The target is bacterial ferritin.

Target sequence: MAKLSTKMVEELNSQMGRELSAANQYLAMAIHLDERSLKELANFFYTQAEEERGHAMKFLHYVLQANEKPVIPAIPEPISNFESLEQIAEMGLAQEQEVTHCIHELVDLALSEKDHTTNHFLQWFVEEQLEEEATFTELLDVVRQSENLLLVEQYVFRQKPGADSGGE

Starting binder sequence: QITLEELPRFYAGIFKRLRERYERLIAAAGGDGELSELLRREYARRAKRQAEDMAEWKEEIEEAEQ

Predicted starting complex, target first:
């Protein structure tokens, strides 16, 4: 395995931090919903939090595999107060879109350095982000089309947690 | 309590937006090539999942009405 550049190690550690930050943000959303007895929506966000933590672990393991030291960066405090379910869904989609942007920047760096192994590693995330954005786009659409939170809860209950990670 | 009449209407919006989103993504990807093929597979997979979820929900409503 070719040696990672100093810049690539720094950017991979930063991305691990962004995945952990996303996990904490979804956890804060889950807590907010749980407090309001919206259990299926809360479970959806608890599951998303665990998936984002798993994404962070993928970066951590890759950096170790490359014989470099993973360094956990500072993780910001999540937003814990929300005005509406629509705001929560909008924030989730915006968060996934920002993660997608950052993943694409990592791919650009890997290509500029002719780092084929890291580019290959990153392709899993490129595909995963298509799924994450689709998931949150669909949630936001359902939230916007339905006045009935029980119906949204039933819809969310039927979505299989993590089922779309790595394809069908 | 969604009815058997309301359930297809609820999902009709979901199916419509799903199709429109992927049509836009595929057009932005150039309409052919590896990315467009990936997007078509993802669309098919997500559309299938939504159809299966609706069918399961329909069966549950029918069983509860017995």
């Amino acid at each position: 395995m070719a040696k990672l550049s100093t810049k690539m190690v720094e950017e991979l550690n930063s991305q691990m931090g962004r995945e952990l930050s996303a996990a904490n943000q979804y956890l804060a959303m889950a807590i907010h919903l749980d407090e309001r007895s919206l259990k299926e929506l809360a479970n959806f966000f608890y599951t998303q939090a665990e998936e984002e933590r798993g994404h962070a672990m993928k970066f951590l393991h890759y950096v170790l595999q490359a014989n470099e030291k993973p360094v956990i960066p500072a993780i910001p405090e999540p937003i814990s107060n929300f005005e509406s379910l629509e705001q929560i869904a909008e924030m989730g989609l915006a968060q996934e879109q920002e993660v997608t942007h950052c993943i694409h920047e990592l791919v650009d760096l890997a290509l500029s350095e002719k780092d084929h192994t890291t580019n290959h590693f990153l392709q899993w995330f490129v595909e995963e982000q298509l799924e994450e954005e689709a998931t949150f786009t669909e949630l936001l659409d359902v939230v916007r089309q339905s006045e009935n939170l029980l119906l949204v809860e039933q819809y969310v209950f039927r979505q299989k947690p993590g089922a779309d990670s790595g394809g069908e | 309590q969604i009815t058997l009449e309301e359930l297809p209407r609820f999902y009709a919006g979901i199916f419509k937006r799903l199709r429109e989103r992927y049509e836009r993504l595929i057009a932005a990807a150039g309409g052919d090539g590896e990315l467009s093929e990936l997007l078509r597979r993802e669309y098919a997979r997500r559309a299938k999942r939504q159809a299966e979820d609706m069918a399961e929900w329909k069966e549950e409503i029918e069983e509860a009405e017995q």

All structures here are computed, and the effect of each sequence change is inferred from the modelled interface rather than measured.

## Round 1

Q: What follows from changing the binder's F to L at position 10, I to L at 14, K to R at 16 and M to Q at 54?

A: Predicted affinity decreases. In the binder's first helix, F10 rests against target V142, L151 and Y155, and I14 against V142 and Y155. Both leucines keep only V142. Positions 16 and 54 make no lasting contact, so thinner hydrophobic packing is the likely cost.

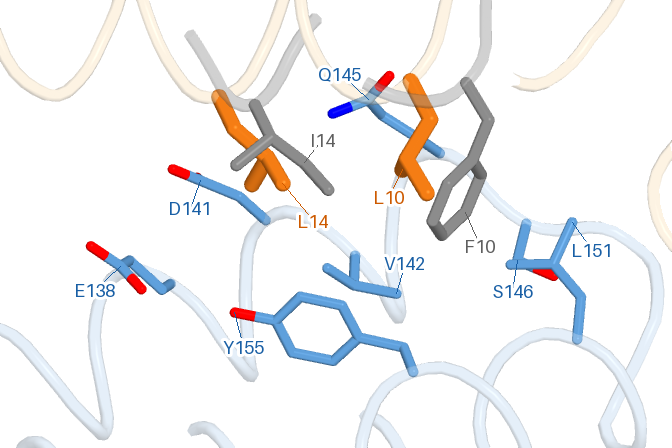
The replacements at 10 and 14 near target V142, L151 and Y155, with old side chains gray, new ones orange and target residues blue. Here and below, any dashes link polar atoms that lie close in one sampled model; the description keeps to bonds found in a majority of the models.

## Round 2

Q: How does the starting binder respond to I to L at position 14 with W to L at 57?

A: Predicted binding is reduced. L14 keeps its neighbors and adds target D141 and Q145. In the second helix, however, W57 spans target L151, Q154, Y155 and R158, while L57 reaches only Q154. Leucine probably cannot cover the same surface as the broad indole ring.

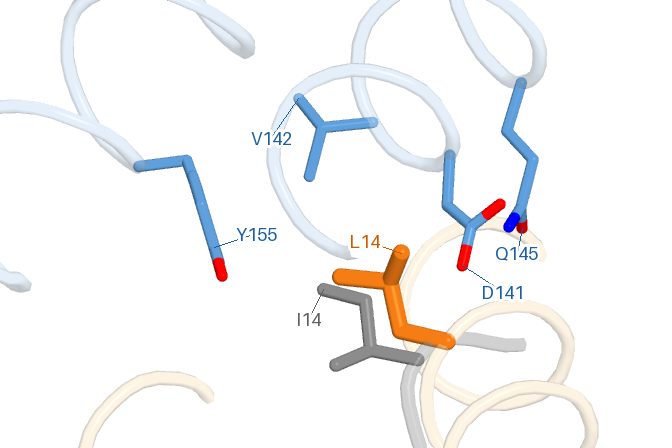
I to L at position 14, beside target D141, V142, Q145 and Y155.

## Round 3

Q: What about Y to V at position 11, R to H at 45, R to L at 49 and D to N at 53?

A: The predicted effect is negative. V11 loses the tyrosine's contact with target Y155, and L49 loses the arginine's contacts with target Q159 and K160. H45 has a hydrogen bond to target E131 in place of a salt bridge, while N53 stays against target R158. Any of these replacements could contribute.

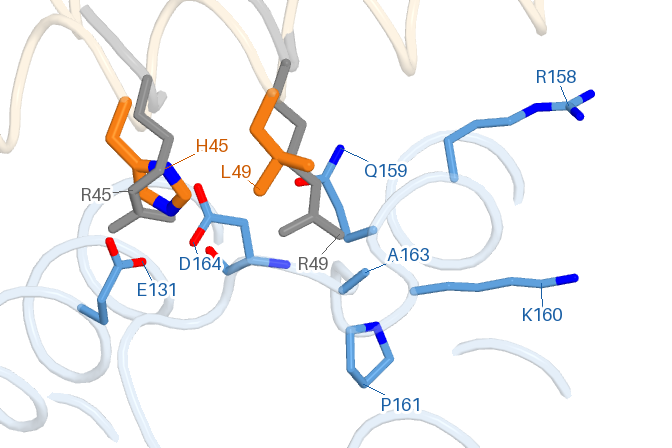
R to H at 45 and R to L at 49, with target E131, Q159 and K160.

## Round 4

Q: What happens with F to H at position 10 and Y to L at 22, both in the first helix?

A: Predicted affinity falls sharply, and the binder has no reliable placement. Polar histidine may suit the hydrophobic patch of target V142, L151 and Y155 poorly. Y22 only grazes target A134, but its replacement may matter too.

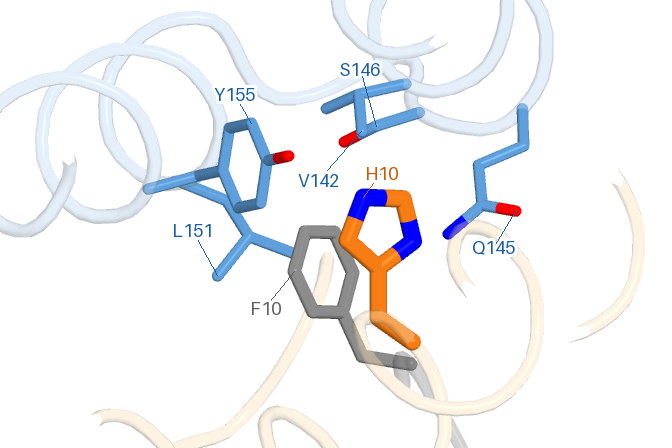
F to H at position 10, laid onto the earlier pose near target V142, L151 and Y155.

## Round 5

Q: How do Y to F at position 11, Y to A at 22, E to D at 42 and D to S at 53 fare together?

A: The calculation strongly disfavors them and finds no convincing complex. E42 lies near acidic target E127 and E131, and aspartate would keep that like charge. The other replacements alter residues beside target Y155, A134 and R158, so no single cause stands out.

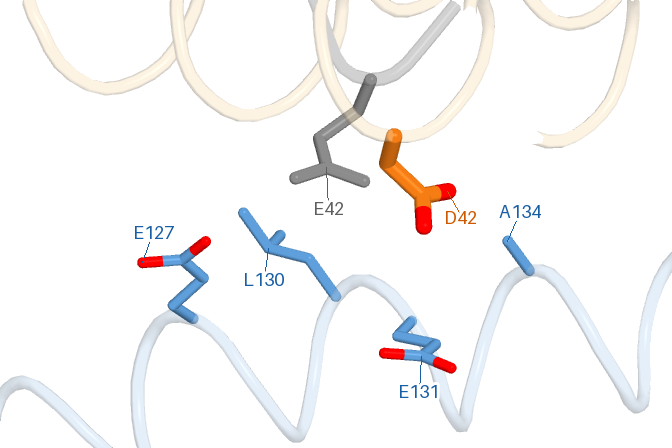
E to D at position 42, near target E127, L130 and E131.

## Round 6

Q: What comes of I to L at position 2 and Y to W at 11?

A: Predicted binding is greatly reduced, with the binder's position left uncertain. I2, in the opening loop, touches target L151, and Y11 touches target Y155. Tryptophan may be too bulky there, though the old contacts do not explain so large a loss.

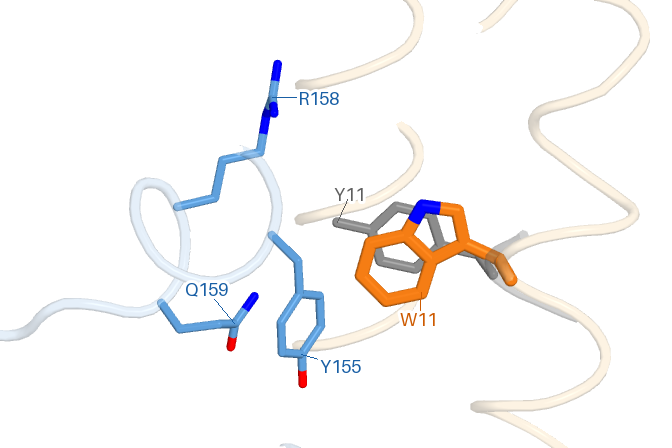
Y to W at position 11, near target Y155, R158 and Q159.

## Round 7

Q: What is the effect of R to Y at position 45 and E to K at 60, both in the second helix?

A: It is predicted to be strongly negative, and no dependable pose emerges. The original residues form salt bridges, R45 with target E131 and E60 with target R158. Tyrosine removes one charge and lysine reverses the other, plausibly turning attraction to R158 into repulsion.

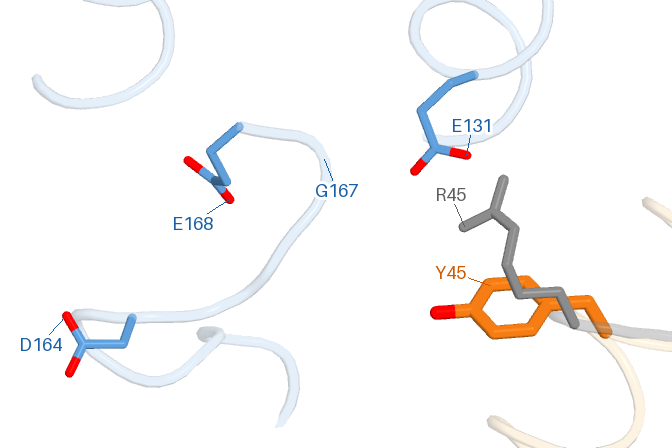
R to Y at position 45, with target E131 and D164.

## Round 8

Q: What results from I to V at position 2, G to Y at 13, L to M at 18 and R to K at 49?

A: Predicted affinity increases, and all four replacements carry forward as the best design so far. G13 hardly reaches target Q145, whereas Y13 lies against both D141 and Q145, and binder R17 gains a salt bridge to D141. K49 hydrogen bonds to the backbone of target R158 instead of K160. V2 keeps target L151, and M18 still only brushes target E138. The surface added by tyrosine is a plausible contributor, although it is not tested alone.

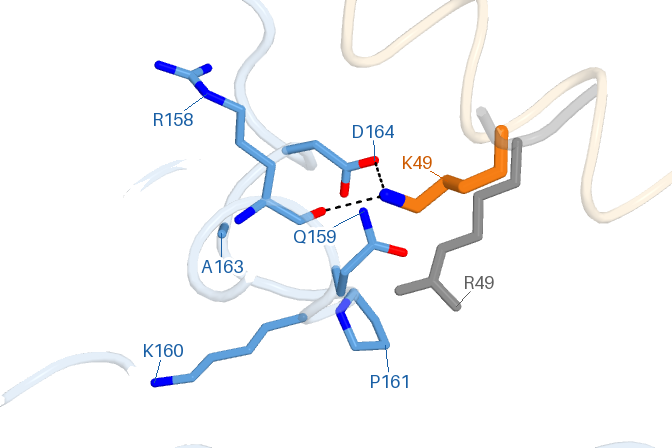
R to K at position 49, near target R158, Q159 and K160.

## Round 9

Q: Starting from this design, what do F to L at position 10 and R to Y at 21 do?

A: Predicted binding is essentially unchanged, so neither is kept. L10 holds target V142, L151 and Y155 this time, suggesting that leucine can serve here, depending on its neighbors. Y21 covers target A134 and T137 just as arginine does.

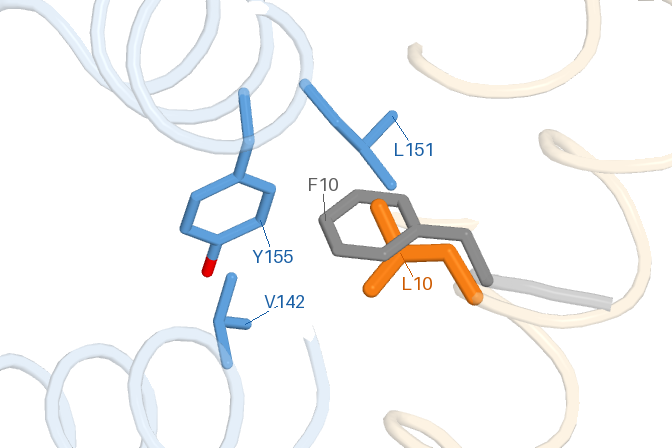
F to L at position 10, against target V142, L151 and Y155.

## Round 10

Q: How does the binder take Y to F at position 11 and R to K at 21?

A: Predicted affinity drops steeply, leaving no trustworthy pose. Both replacements are conservative: one removes a hydroxyl from a residue that only skims target Y155 and R158, and the other keeps the charge over target A134 and T137. The contacts offer no clear explanation.

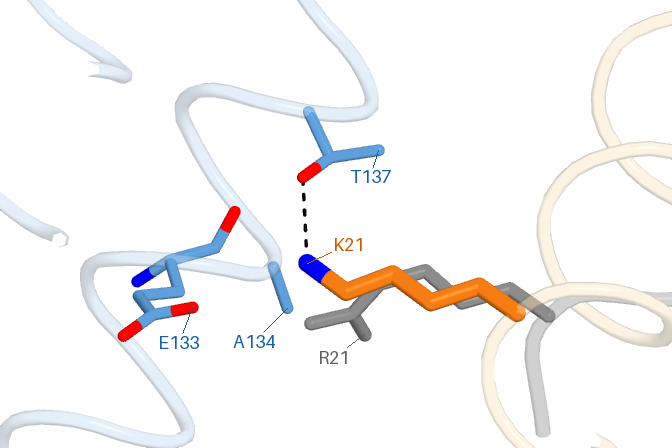
R to K at position 21, near target E133, A134 and T137.

## Round 11

Q: What if R to Y at position 21 is paired with E to M at 42?

A: Predicted binding is improved, and this becomes the best design so far. E42 holds a negative charge near target E131, while neutral M42 nestles against target L130 and E131. Y21 retains target A134 and T137, and M18 now settles onto target A134 and E138, although R45 loses its salt bridge. Since Y21 brings no net gain in round 9, exchanging repulsion for packing at 42 is the likelier explanation.

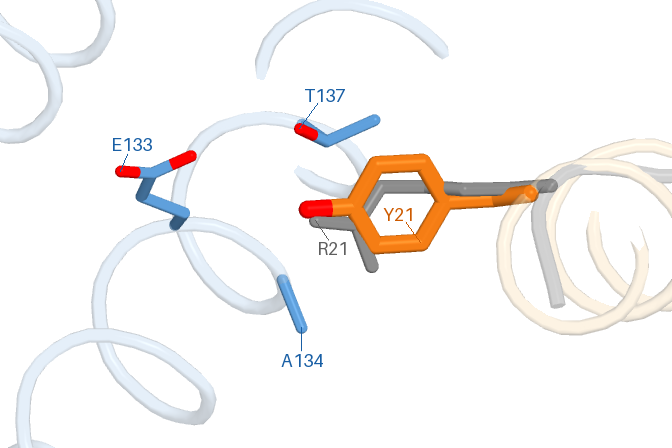
R to Y at position 21, beside target E133, A134 and T137.

## Round 12

Q: What follows from Q to A at position 1, F to K at 10, R to F at 45 and R to E at 46?

A: The set is heavily disfavored by the calculation, which cannot place the binder with confidence. R46 forms salt bridges with target E131 and E138, which glutamate would be expected to repel. Lysine also brings a charge to the hydrophobic patch under F10. Either could outweigh the changes to Q1, against target L150, and to the loosely engaged R45.

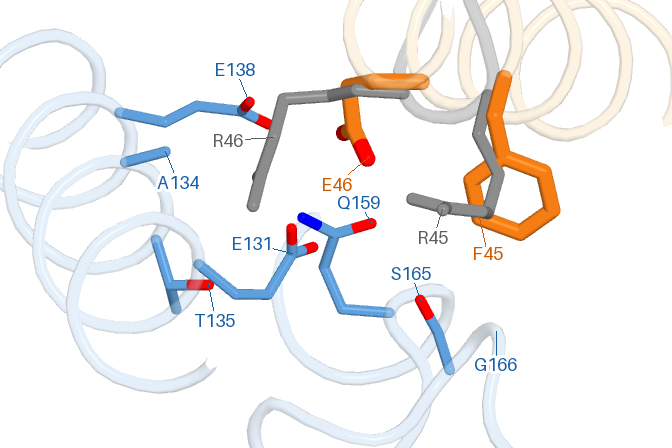
R to E at 46 and R to F at 45, laid onto the earlier pose near target E131 and E138.

## Round 13

Q: How do Y to W at position 13, Y to F at 21, Y to Q at 22 and D to E at 53 perform?

A: Predicted affinity decreases greatly, and no credible complex forms. The three tyrosines line the first helix, together touching target A134, T137, D141 and Q145, while D53 meets target R158. Reshaping so much at once may spoil the fit, but the cause is unresolved.

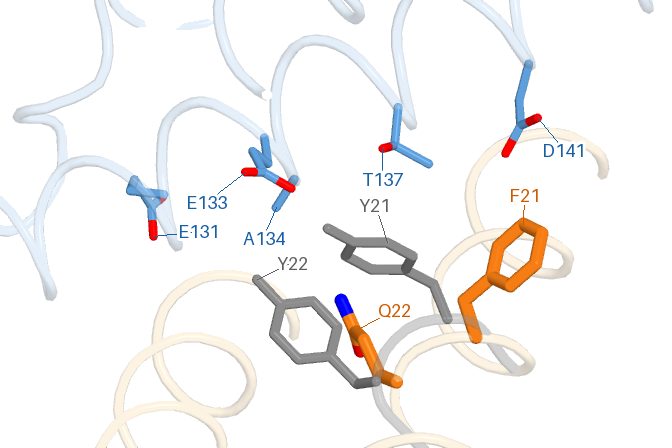
Y to F at 21 and Y to Q at 22, laid onto the earlier pose near target A134 and T137.

## Round 14

Q: What do L to A at position 7 and I to L at 14 bring?

A: The predicted effect is strongly negative. I14 touches target E138, D141 and V142, while L14 touches V142 and Y155. Binder M18 and Y22 also lose their packing on the target. Isoleucine's branching may seat the helix better, consistent with rounds 1 and 2. Position 7 has no steady target contact, but shrinking it could loosen the binder's own fold.

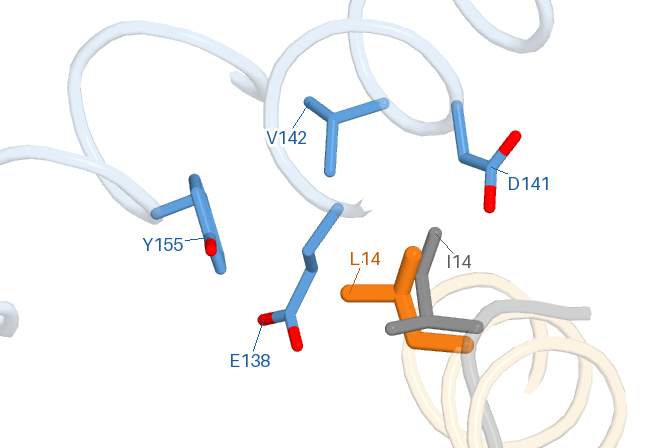
I to L at position 14, among target E138, D141, V142 and Y155.

## Round 15

Q: What happens with E to R at position 6, R to G at 46, K to S at 49 and E to I at 60?

A: Predicted binding is severely reduced, with no settled pose. E6 is peripheral, but the other replacements remove the side chains that bond to target E131, E138 and R158. Glycine may also destabilize the second helix.

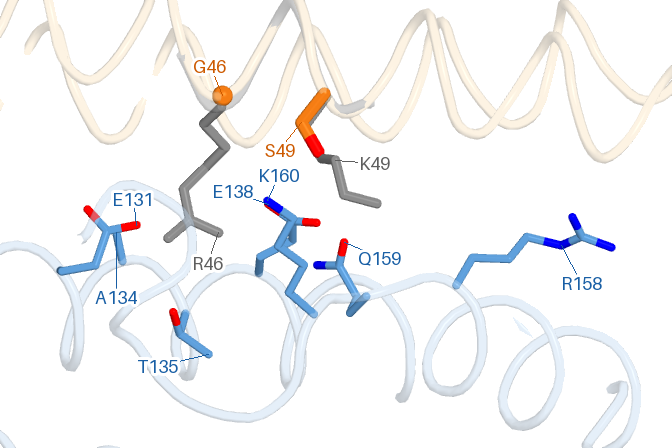
R to G at 46 and K to S at 49, laid onto the earlier pose near target E131, E138 and R158.

## Round 16

Q: What about R to H at position 46 and E to Y at 60?

A: Predicted affinity decreases. R46 bridges target E131 and E138, hydrogen bonds to T135 and rests on A134, whereas H46 manages only a hydrogen bond to E138. Y60 gives up the salt bridge to target R158. New contacts elsewhere apparently do not compensate for the lost charge pairs.

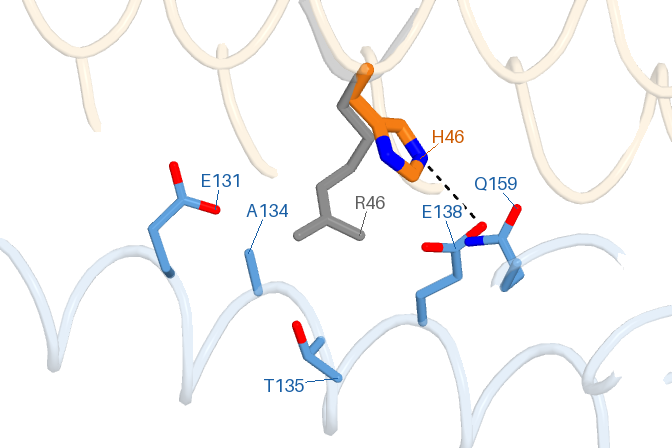
R to H at position 46, with target E131, A134, T135 and E138.

## Round 17

Q: How do R to N at position 46 and K to F at 49 fare?

A: The calculation disfavors the pair. N46 keeps just a hydrogen bond to target E138, and F49 trades the bond to the backbone of target R158 for packing on Q159. R45 regains its salt bridge to target E131, yet this seems a poor substitute for arginine's reach and charge at 46.

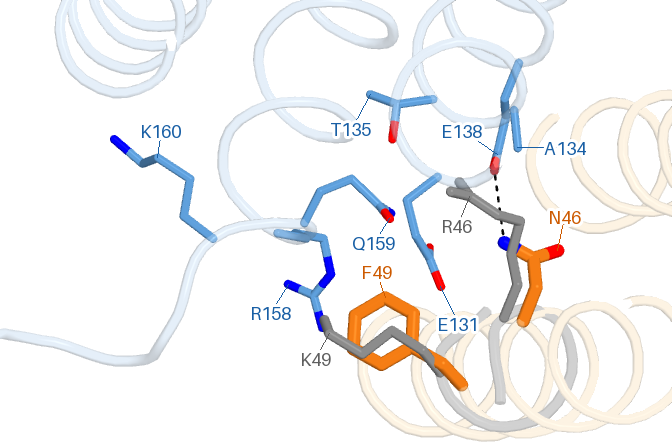
R to N at 46 and K to F at 49, near target E131, E138, R158 and Q159.

## Round 18

Q: What results from E to R at position 6, L to V at 35, L to V at 38 and K to R at 49?

A: Predicted affinity falls a long way, and the binder shifts on the target. R49 lacks lysine's bond to the backbone of target R158 and only brushes Q159 through G162. Binder Q50 and D53 lose their holds on target E138 and R158. Positions 6, 35 and 38 keep similar contacts, and the trigger for the shift is unclear.

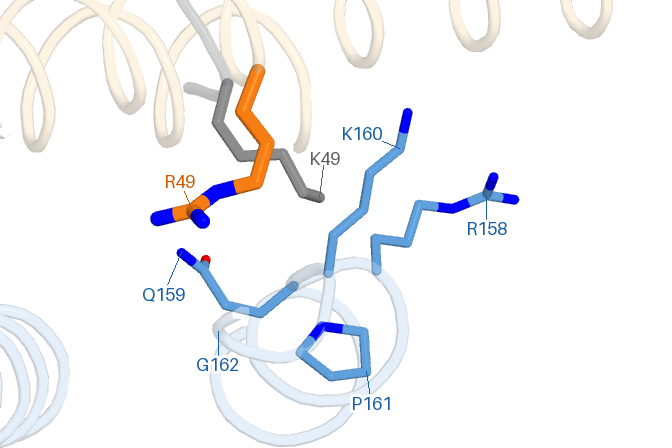
K to R at position 49, beside target R158 through G162.

## Round 19

Q: What is the outcome of F to Y at position 10, R to P at 46, K to N at 49 and D to Y at 53?

A: The predicted effect is strongly negative, and the pose is uncertain. Proline removes the salt bridges to target E131 and E138 and probably distorts the second helix. The other replacements add a hydroxyl at the hydrophobic patch and alter two partners of target R158, so they may share the cost.

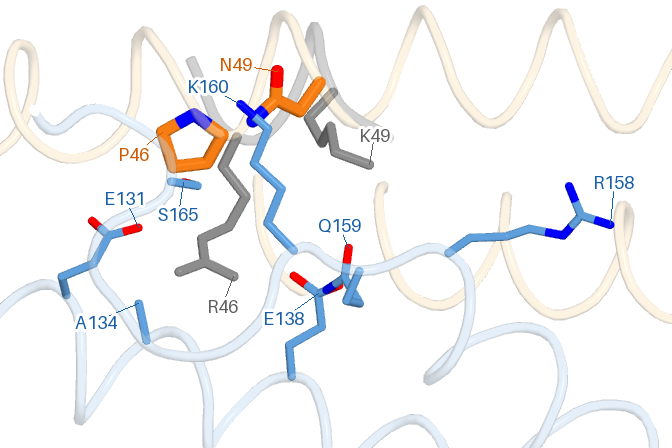
R to P at 46 and K to N at 49, laid onto the earlier pose near target E131, E138 and R158.

## What the predictions favor

The best design overall combines the replacements from rounds 8 and 11. Its modelled interface is confident, and its predicted binding is far better than that of the starting binder.

Final binder sequence: QVTLEELPRFYAYIFKRMREYYERLIAAAGGDGELSELLRRMYARRAKKQAEDMAEWKEEIEEAEQ

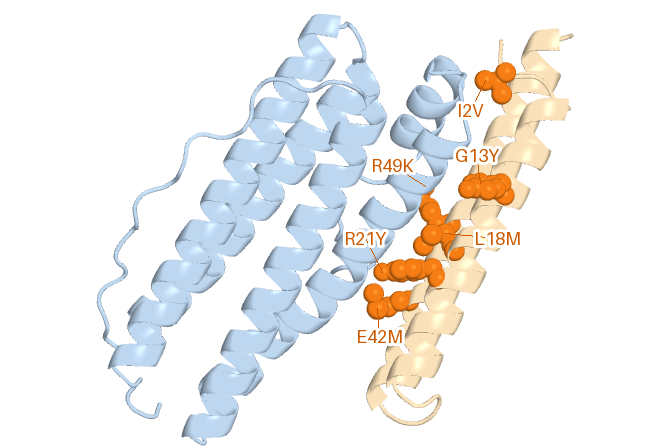
The final complex, with the target pale blue, the binder pale orange and side chains that differ from the start as orange spheres.

Because every round combines replacements, the preferences at single positions are inferences. The predictions favor hydrophobic coverage of target V142, L151 and Y155, supplied by binder F10 (or possibly leucine), I14 and the large ring of W57. Further along the first helix, they favor a design with Y13 and R17 at target D141, and M18, Y21 and Y22 around target A134.

On the second helix, the calculations favor a long, positive arginine at 46 between target E131 and E138, and a neutral, hydrophobic methionine at 42 against target L130. Target R158 is well served by binder K49 at its backbone, D53 alongside it and acidic E60 opposite its charge.

The changes to avoid, on these predictions, are acidic residues facing target E131, polar or charged residues at binder position 10, leucine at 14 or 57, and loss of the charges at 46 and 60. Binder Y11 and Y22 also seem worth keeping despite their modest contacts, since every variant that replaces either has lower predicted affinity.